Nanobody variants against a YdeI/OmpD-associated bacteriocin-protection protein

The chemical problem at this site was how to cover a surface that mixed charged side chains, hydrophobic ones and exposed backbone. An N-terminal strand offered hydrogen-bond partners, while a nearby helix placed glutamate and arginine beside valine. Covering nonpolar groups generally pays, but taking water away from a charge carries a cost.

The target was an Actinomycetes bacteriocin-protection protein of the YdeI/OmpD-associated family, or possibly one domain of it: MSSQRIPGGVVHKLPEDLRESLVGNATALAAWRDITPLARNEFICWVEDAKQESTRRRRIRRTQEELEEGKRRPCCWPGCKHRERTGR

The starting nanobody was: EVQLVESGGGVVQPGGSLRLSCAASGFTVSKNQLYWYRQAAGIERELIASISYTGITKYVKSVKGRFTISRDNSENTMYLQMNSLRAEDTGLYYCATETYEADVNDYILHWGQGTLVTVSS

A model of the two together, with the target as the first chain:
């Protein structure tokens, strides 16, 4: 079977533009799969928090670059506020 | 159940053309992101072209202007038209798609087995 997971975050679905960036970079995709579900959620939340398209594109690029550099969570993101309450 | 079967690979001289086909089953090409990858010996698989479910195409610089990705929704098939082939285009070519698994909040990237393209004089 030739398949590979591209996992999302704890509460955030992986958006198409970030997913395409990861799929196009084998090193970044491998890192994305290796970090925790919480870490993936933080990257997704950070990207989606951008108010301008230029900022969003920069955060997507930075996500790819940080993963390639061995980072396991976004360096300047204070944390997702959208996680489900306990019990879910 | 998702299956992708590549065909159309072969031996071709530099400057030649080849059309690869990707027959899909278990999903609909018109509703999914579709990709072509290639893998040369000793190198990791490289994404070279994509077509979105809305029809937007993207290419890496090394193939842009020479390769064209397309799909035929009535045949549930994706194609890669490769023109002006060069020796460095030699490799195993894979088609791929993504499916979404809502239960685990995951996308799954699926590949076929690949079709070999050899560009040599």
């Amino acid at each position: 079977m030739s398949s590979q997971r591209i996992p999302g975050g704890v509460v955030h679905k992986l958006p198409e533009d970030l997913r395409e960036s990861l799929v196009g970079n084998a090193t970044a995709l491998a890192a994305w799969r290796d970090i925790t579900p919480l870490a993936r959620n933080e990257f997704i939340c950070w990207v989606e928090d951008a108010k301008q398209e230029s900022t969003r594109r920069r955060r997507i690029r930075r996500t790819q670059e940080e993963l390639e550099e061995g980072k396991r969570r976004p360096c300047c993101w204070p944390g997702c506020k959208h996680r489900e309450r306990t019990g879910r | 159940e998702v299956q992708l079967v590549e065909s159309g690979g072969g031996v071709v001289q530099p400057g030649g053309s080849l059309r690869l086909s990707c027959a899909a089953s278990g999903f609909t090409v018109s509703k999914n992101q579709l990709y072509w990858y290639r893998q040369a010996a000793g190198i990791e698989r490289e994404l070279i072209a994509s077509i979105s479910y809305t029809g937007i195409t993207k290419y890496v610089k090394s193939v842009k202007g020479r390769f064209t990705i397309s799909r035929d929704n009535s045949e549930n098939t994706m194609y890669l038209q490769m023109n002006s082939l060069r020796a460095e285009d030699t490799g195993l070519y894979y088609c791929a798609t993504e499916t979404y698994e809502a239960d685990v909040n995951d996308y799954i990237l699926h590949w076929g087995q690949g079709t070999l393209v050899t560009v040599s004089s």

Residues were numbered sequentially along each chain, without an antibody numbering scheme. All structures and binding effects described here were computed, and none was measured.

At the start, the binder's CDR3 lay along the target's strand, with Y107, L109 and framework residue W111 pairing backbone to backbone with target I6, Q4 and S2. On the helix, binder Y35, Y37 and L47 met target V23 and G24, while binder K58 and E98 formed salt bridges with target E20 and R19. Each mutant was compared with the parent, meaning the best design up to that point.

1. Y107K, in CDR3, was predicted to be harmful. Besides its backbone bond, the tyrosine had rested against target I6, K13 and R19. Lysine removed the ring and would have brought a positive charge near two basic residues, a plausible source of trouble. The mutant could not be placed reliably on the target, and the parent was kept.

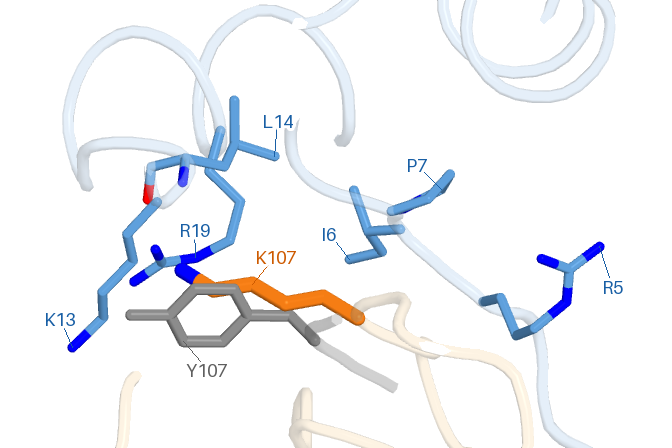
Y107K is overlaid on the parent's pose, with the old side chain gray, the new one orange and target residues, including I6, K13 and R19, blue. In every panel, a dashed line is a polar contact in that particular model; the text counts only contacts that most of the models share.

2. Y35F in CDR1, combined with K58N in CDR2, scored below the parent. Binder Y35, which had packed on target V23, lost its hydroxyl, and position 58 lost the charge that had paired with target E20. No dependable pose emerged, so the new contacts were unknown, and either edit could have been responsible.

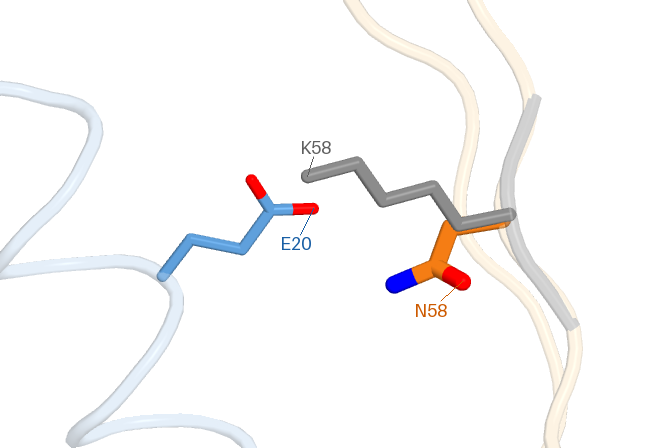
K58N is superimposed on the parent's pose beside target E20.

3. N105G, in CDR3, was predicted to be harmless. Neither asparagine nor glycine held a lasting contact with the target. The pose shifted, bringing binder Q33 and Y53 against target E16 and binder L109 against target V23, but the added packing yielded no clear advantage. The parent stayed.

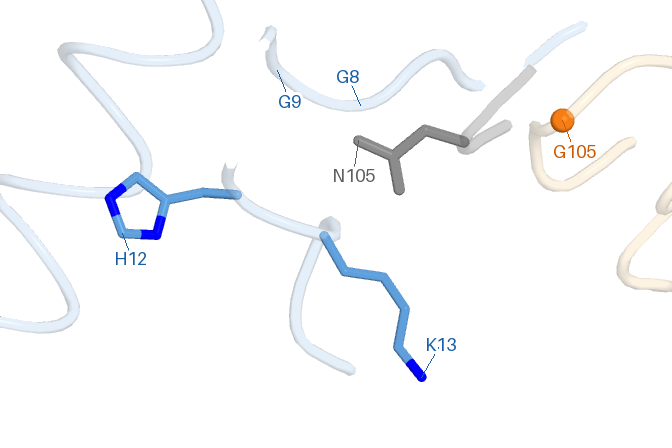
N105G appears with target G8, G9, H12 and K13.

4. E98D and N105H, both in CDR3, together scored far above the parent. The shorter aspartate kept the salt bridge to target R19 but no longer packed on I6, while residue 105 still had no stable partner. Elsewhere, binder Q33 gained packing on target E16 and a hydrogen bond to E20, and binder D106 settled against target R5. The shorter acid may have let the binder seat better, though this mutant could not separate the edits. Both were carried forward.

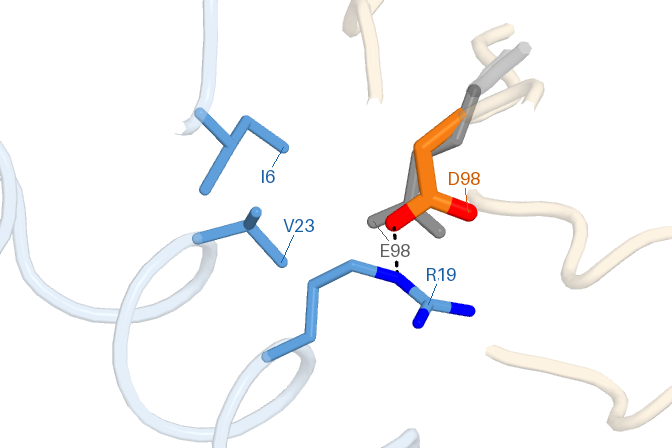
E98D is shown among target I6, R19 and V23.

5. K58E in CDR2, with V104I in CDR3, was predicted to be harmful. The lysine's salt bridge to target E20 gave way to a glancing contact between acids, while isoleucine packed on target R5, which valine had only brushed. Charge repulsion seemed the likelier cause, although it was not tested alone. Neither edit was kept.

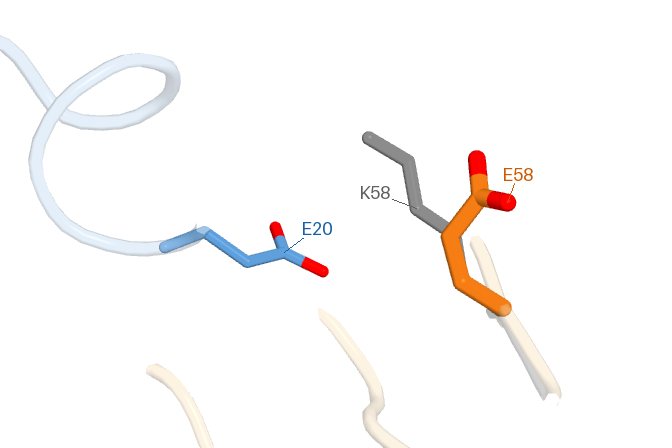
K58E is drawn next to target E20.

6. Y53K in CDR2 and D106V in CDR3 scored about level with the parent, which was retained. Lysine scarcely reached target E16, where tyrosine had packed. Valine stayed against target P7 but gave up the aspartate's packing and salt bridge with target R5 and its hydrogen bond to the G8 backbone. The contacts did not explain why these losses cost so little.

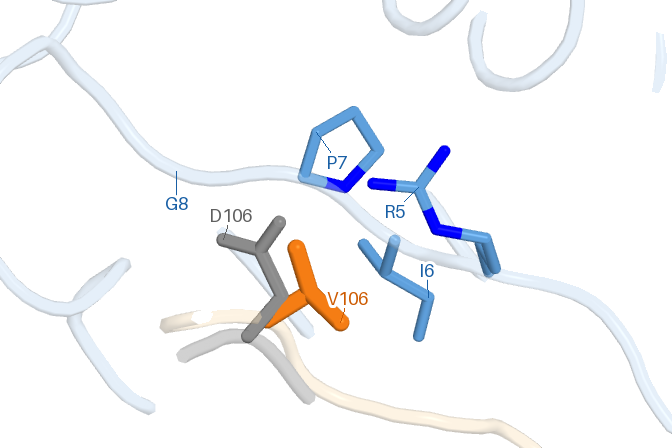
D106V sits alongside target R5, I6, P7 and G8.

7. D98E, restoring the original CDR3 glutamate, scored below the parent and was dropped. The binder adopted a different pose, in which residue 98 left target R19 to pack on target R58 and form salt bridges with R61 and R62. Because binder H105 was still present, this suggested that the aspartate had contributed to the gain in mutant 4.

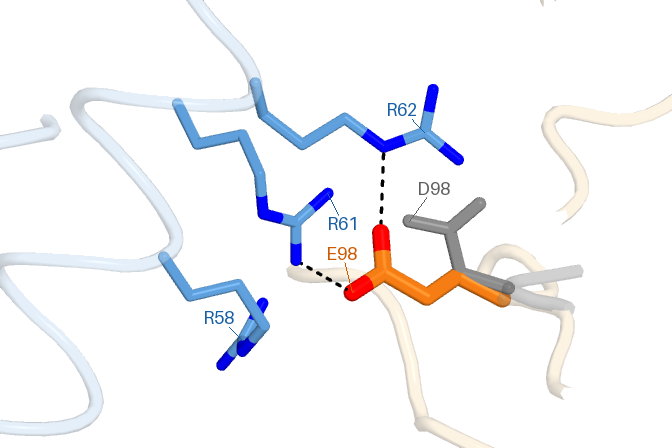
D98E is shown near target R58, R61 and R62, with the parent laid onto the new pose.

8. Y53S in CDR2, paired with the same D98E edit, was predicted to be harmless. Serine replaced the tyrosine's packing on target E16 with a hydrogen bond, and glutamate packed on target I6 and R19, keeping the R19 salt bridge. The cost of the longer acid therefore appeared to depend on the rest of the binder. The parent remained unchanged.

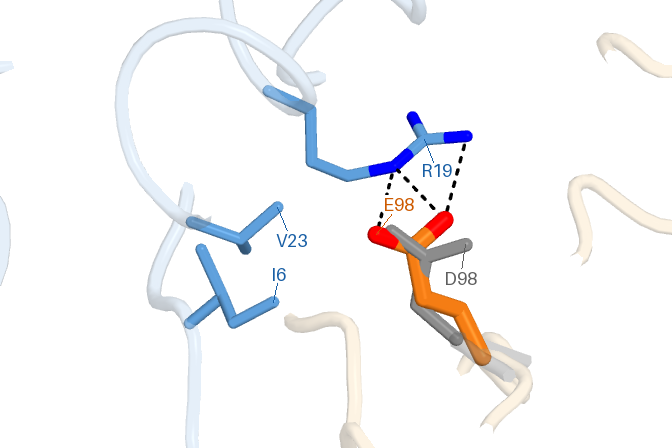
D98E appears beside target I6, R19 and V23.

9. T54S, in CDR2, scored much like the parent and was not adopted. The edit removed a methyl group while keeping a hydroxyl. Neither side chain engaged the target consistently, so there was probably little at the interface to gain or lose.

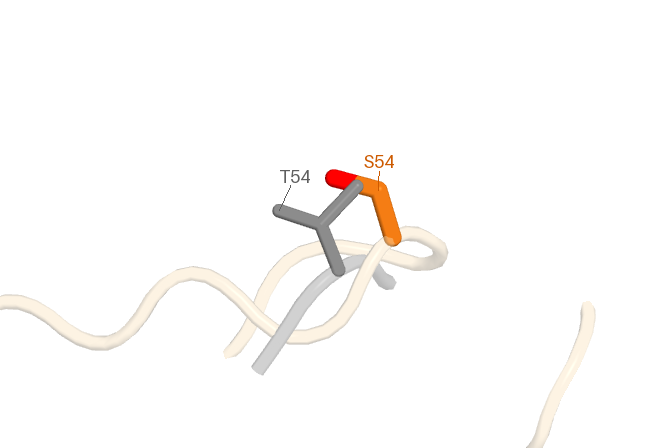
T54S is shown with no target residue near enough to draw.

10. D98V, in CDR3, was predicted to be very helpful and gave the new parent. Valine still packed on target R19 but could form no salt bridge. Binder Y35 gained packing and a hydrogen bond with target E20, and framework E44 gained a hydrogen bond to target T27. Meanwhile, binder S50 and K58 lost their polar links to target E20, and binder Q33 its packing on target E16. A compact nonpolar residue may have suited the arginine's hydrocarbon stem while avoiding the cost of dehydrating an acid.

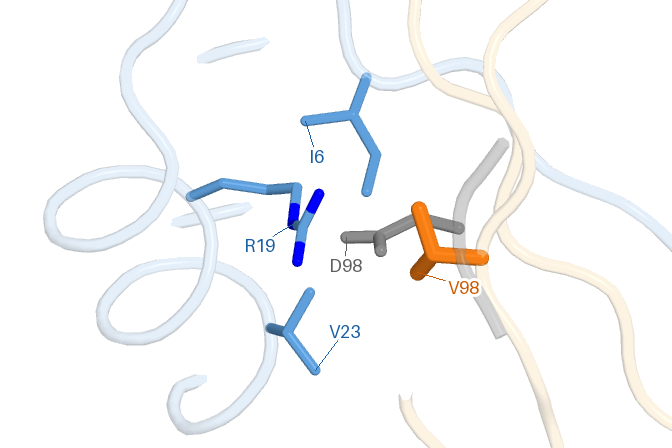
D98V is pictured with target I6, R19 and V23.

11. Q33Y in CDR1, together with L109F in CDR3, scored far below the parent and was discarded. Glutamine had only grazed target E16, R19 and E20, whereas leucine had packed on target I6 and paired with the Q4 backbone. Either new ring might have crowded the interface, but the pose was too uncertain to tell.

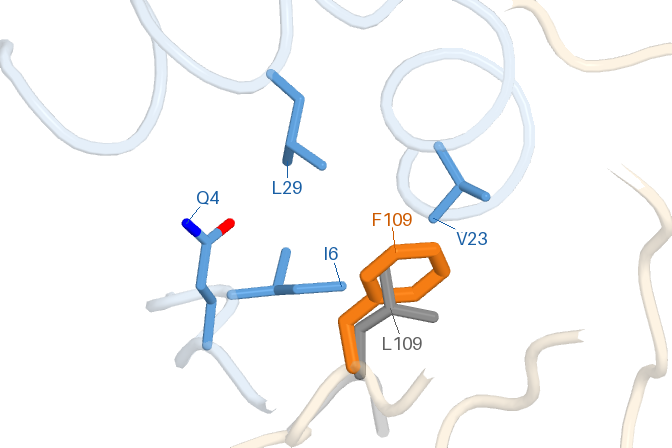
L109F is shown with target Q4, I6, V23 and L29.

12. The CDR3 edits D106M and H110T were predicted to be harmless. Methionine preserved packing on target R5 and P7, without the aspartate's salt bridge or its hydrogen bond to target G8. Residue 110 moved its contact from target S3 to M1. As in mutant 6, the polar contacts of binder D106 seemed dispensable. The parent stood.

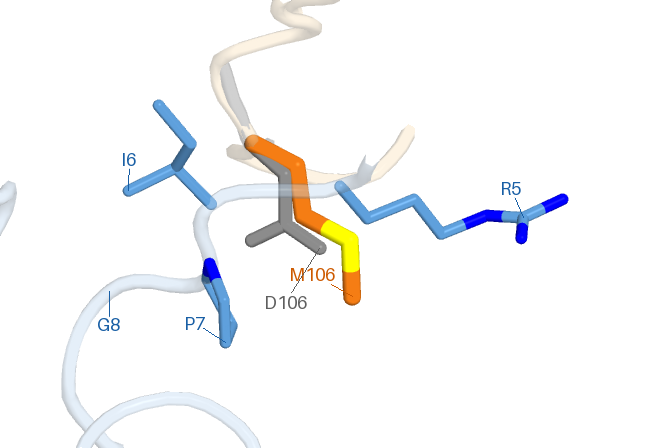
D106M lies beside target R5, I6, P7 and G8.

13. T54S, now on the parent carrying V98, again scored about the same and was left behind. This CDR2 position still had no persistent target contact with either side chain, consistent with its lying outside the binding surface.

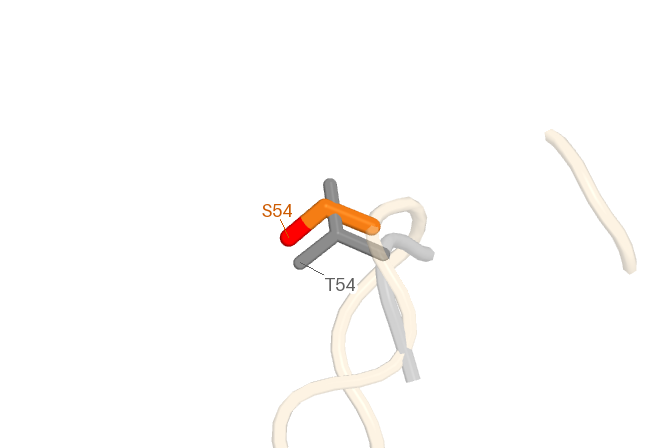
T54S appears without target residues, none being close enough to include.

14. Q33Y alone, in CDR1, was predicted to be harmless and was not carried forward. Tyrosine turned the glutamine's faint contacts into a hydrogen bond with target E16 and packing on E20. Binder Y53 also gained packing on target E16, while binder E44 lost its bond to target T27. This tolerance pointed to L109F, alone or in combination, as the problem in mutant 11.

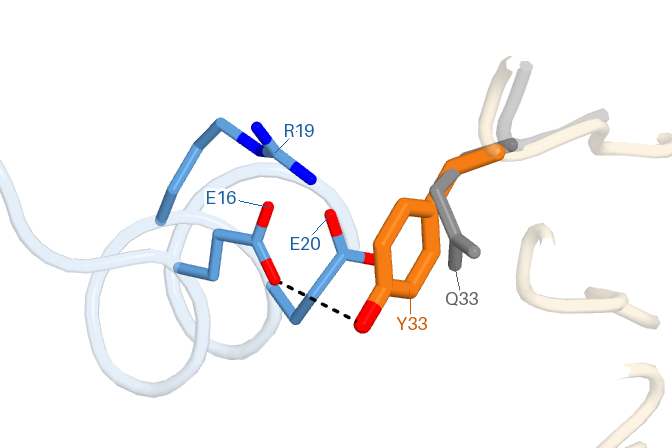
Q33Y is drawn with target E16, R19 and E20.

15. Y53N, in CDR2, scored on a par with the parent, which stayed in place. The tyrosine had only skimmed target E16, and asparagine found no regular partner, while binder Q33 gained packing on target E20. Along with the earlier lysine and serine, this suggested a permissive position.

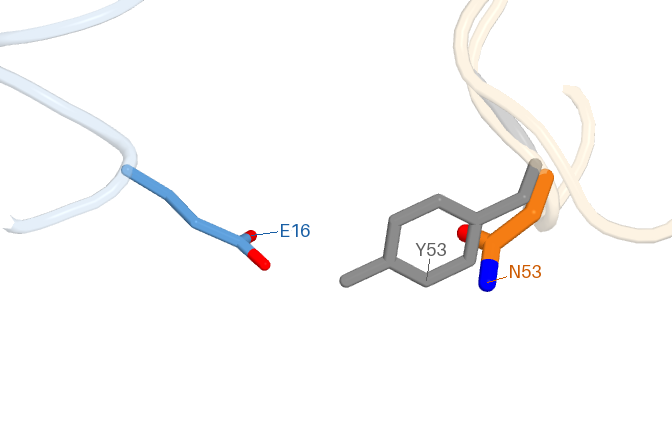
Y53N is shown near target E16.

16. D106M with Y107E, both in CDR3, was predicted to be very harmful and was not kept. Methionine behaved as in mutant 12. Glutamate retained the backbone bond to target I6 and packing on R19, even adding a salt bridge there, but lost the tyrosine's packing on target K13 and L14. Binder E44 also lost its bond to target T27. Since D106M had been tolerated alongside H110T, losing the aromatic ring was the likelier cause.

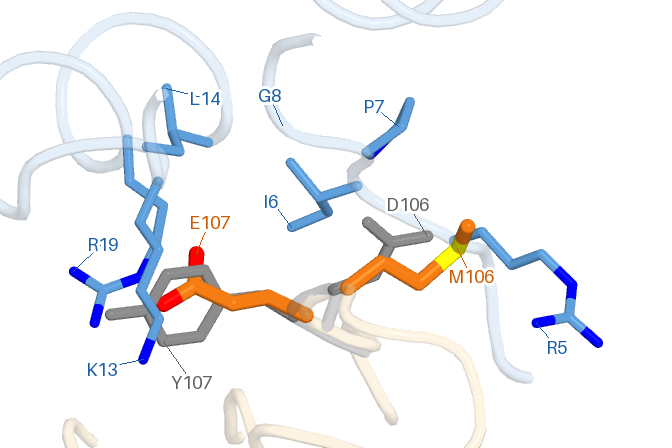
Y107E and D106M appear with target residues including R5, I6, P7, K13, L14 and R19.

The best design overall was mutant 10, which carried E98V and N105H relative to the start and scored far above it: EVQLVESGGGVVQPGGSLRLSCAASGFTVSKNQLYWYRQAAGIERELIASISYTGITKYVKSVKGRFTISRDNSENTMYLQMNSLRAEDTGLYYCATVTYEADVHDYILHWGQGTLVTVSS

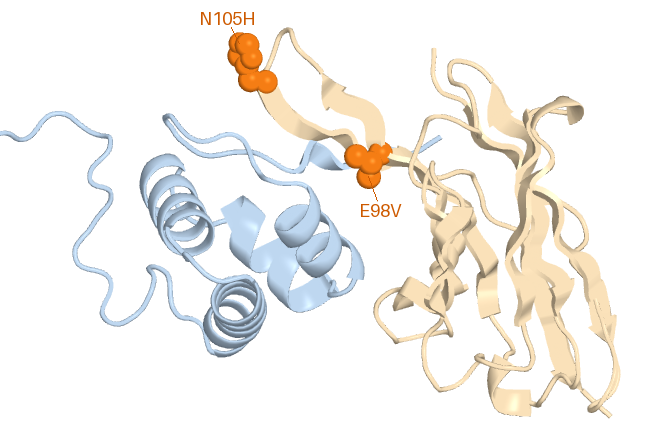
The final complex shows the target in pale blue and the binder in pale orange, with side chains that differ from the start as orange spheres.

The predictions favored a binder that paired with the target's strand and packed against its helix. In the confidently modelled final interface, binder Y107, L109 and W111 supplied the backbone pairing, while Y35, Y37, E44 and L47 covered the helical surface from target E20 to T27. The preferred side chains were a compact, nonpolar valine at 98 against target R19, an aromatic tyrosine at 107 across target K13, L14 and R19, and probably leucine at 109 against target I6. Binder positions 33, 53, 54, 105, 106 and 110 appeared more forgiving.

The predictions argued against a charged residue at binder 107 and, less certainly, against a bulky ring at 109, an acid at 58 facing target E20, or Y35F combined with K58N. Despite the many charges on this target, well-fitted packing appeared to matter more for predicted binding than additional salt bridges.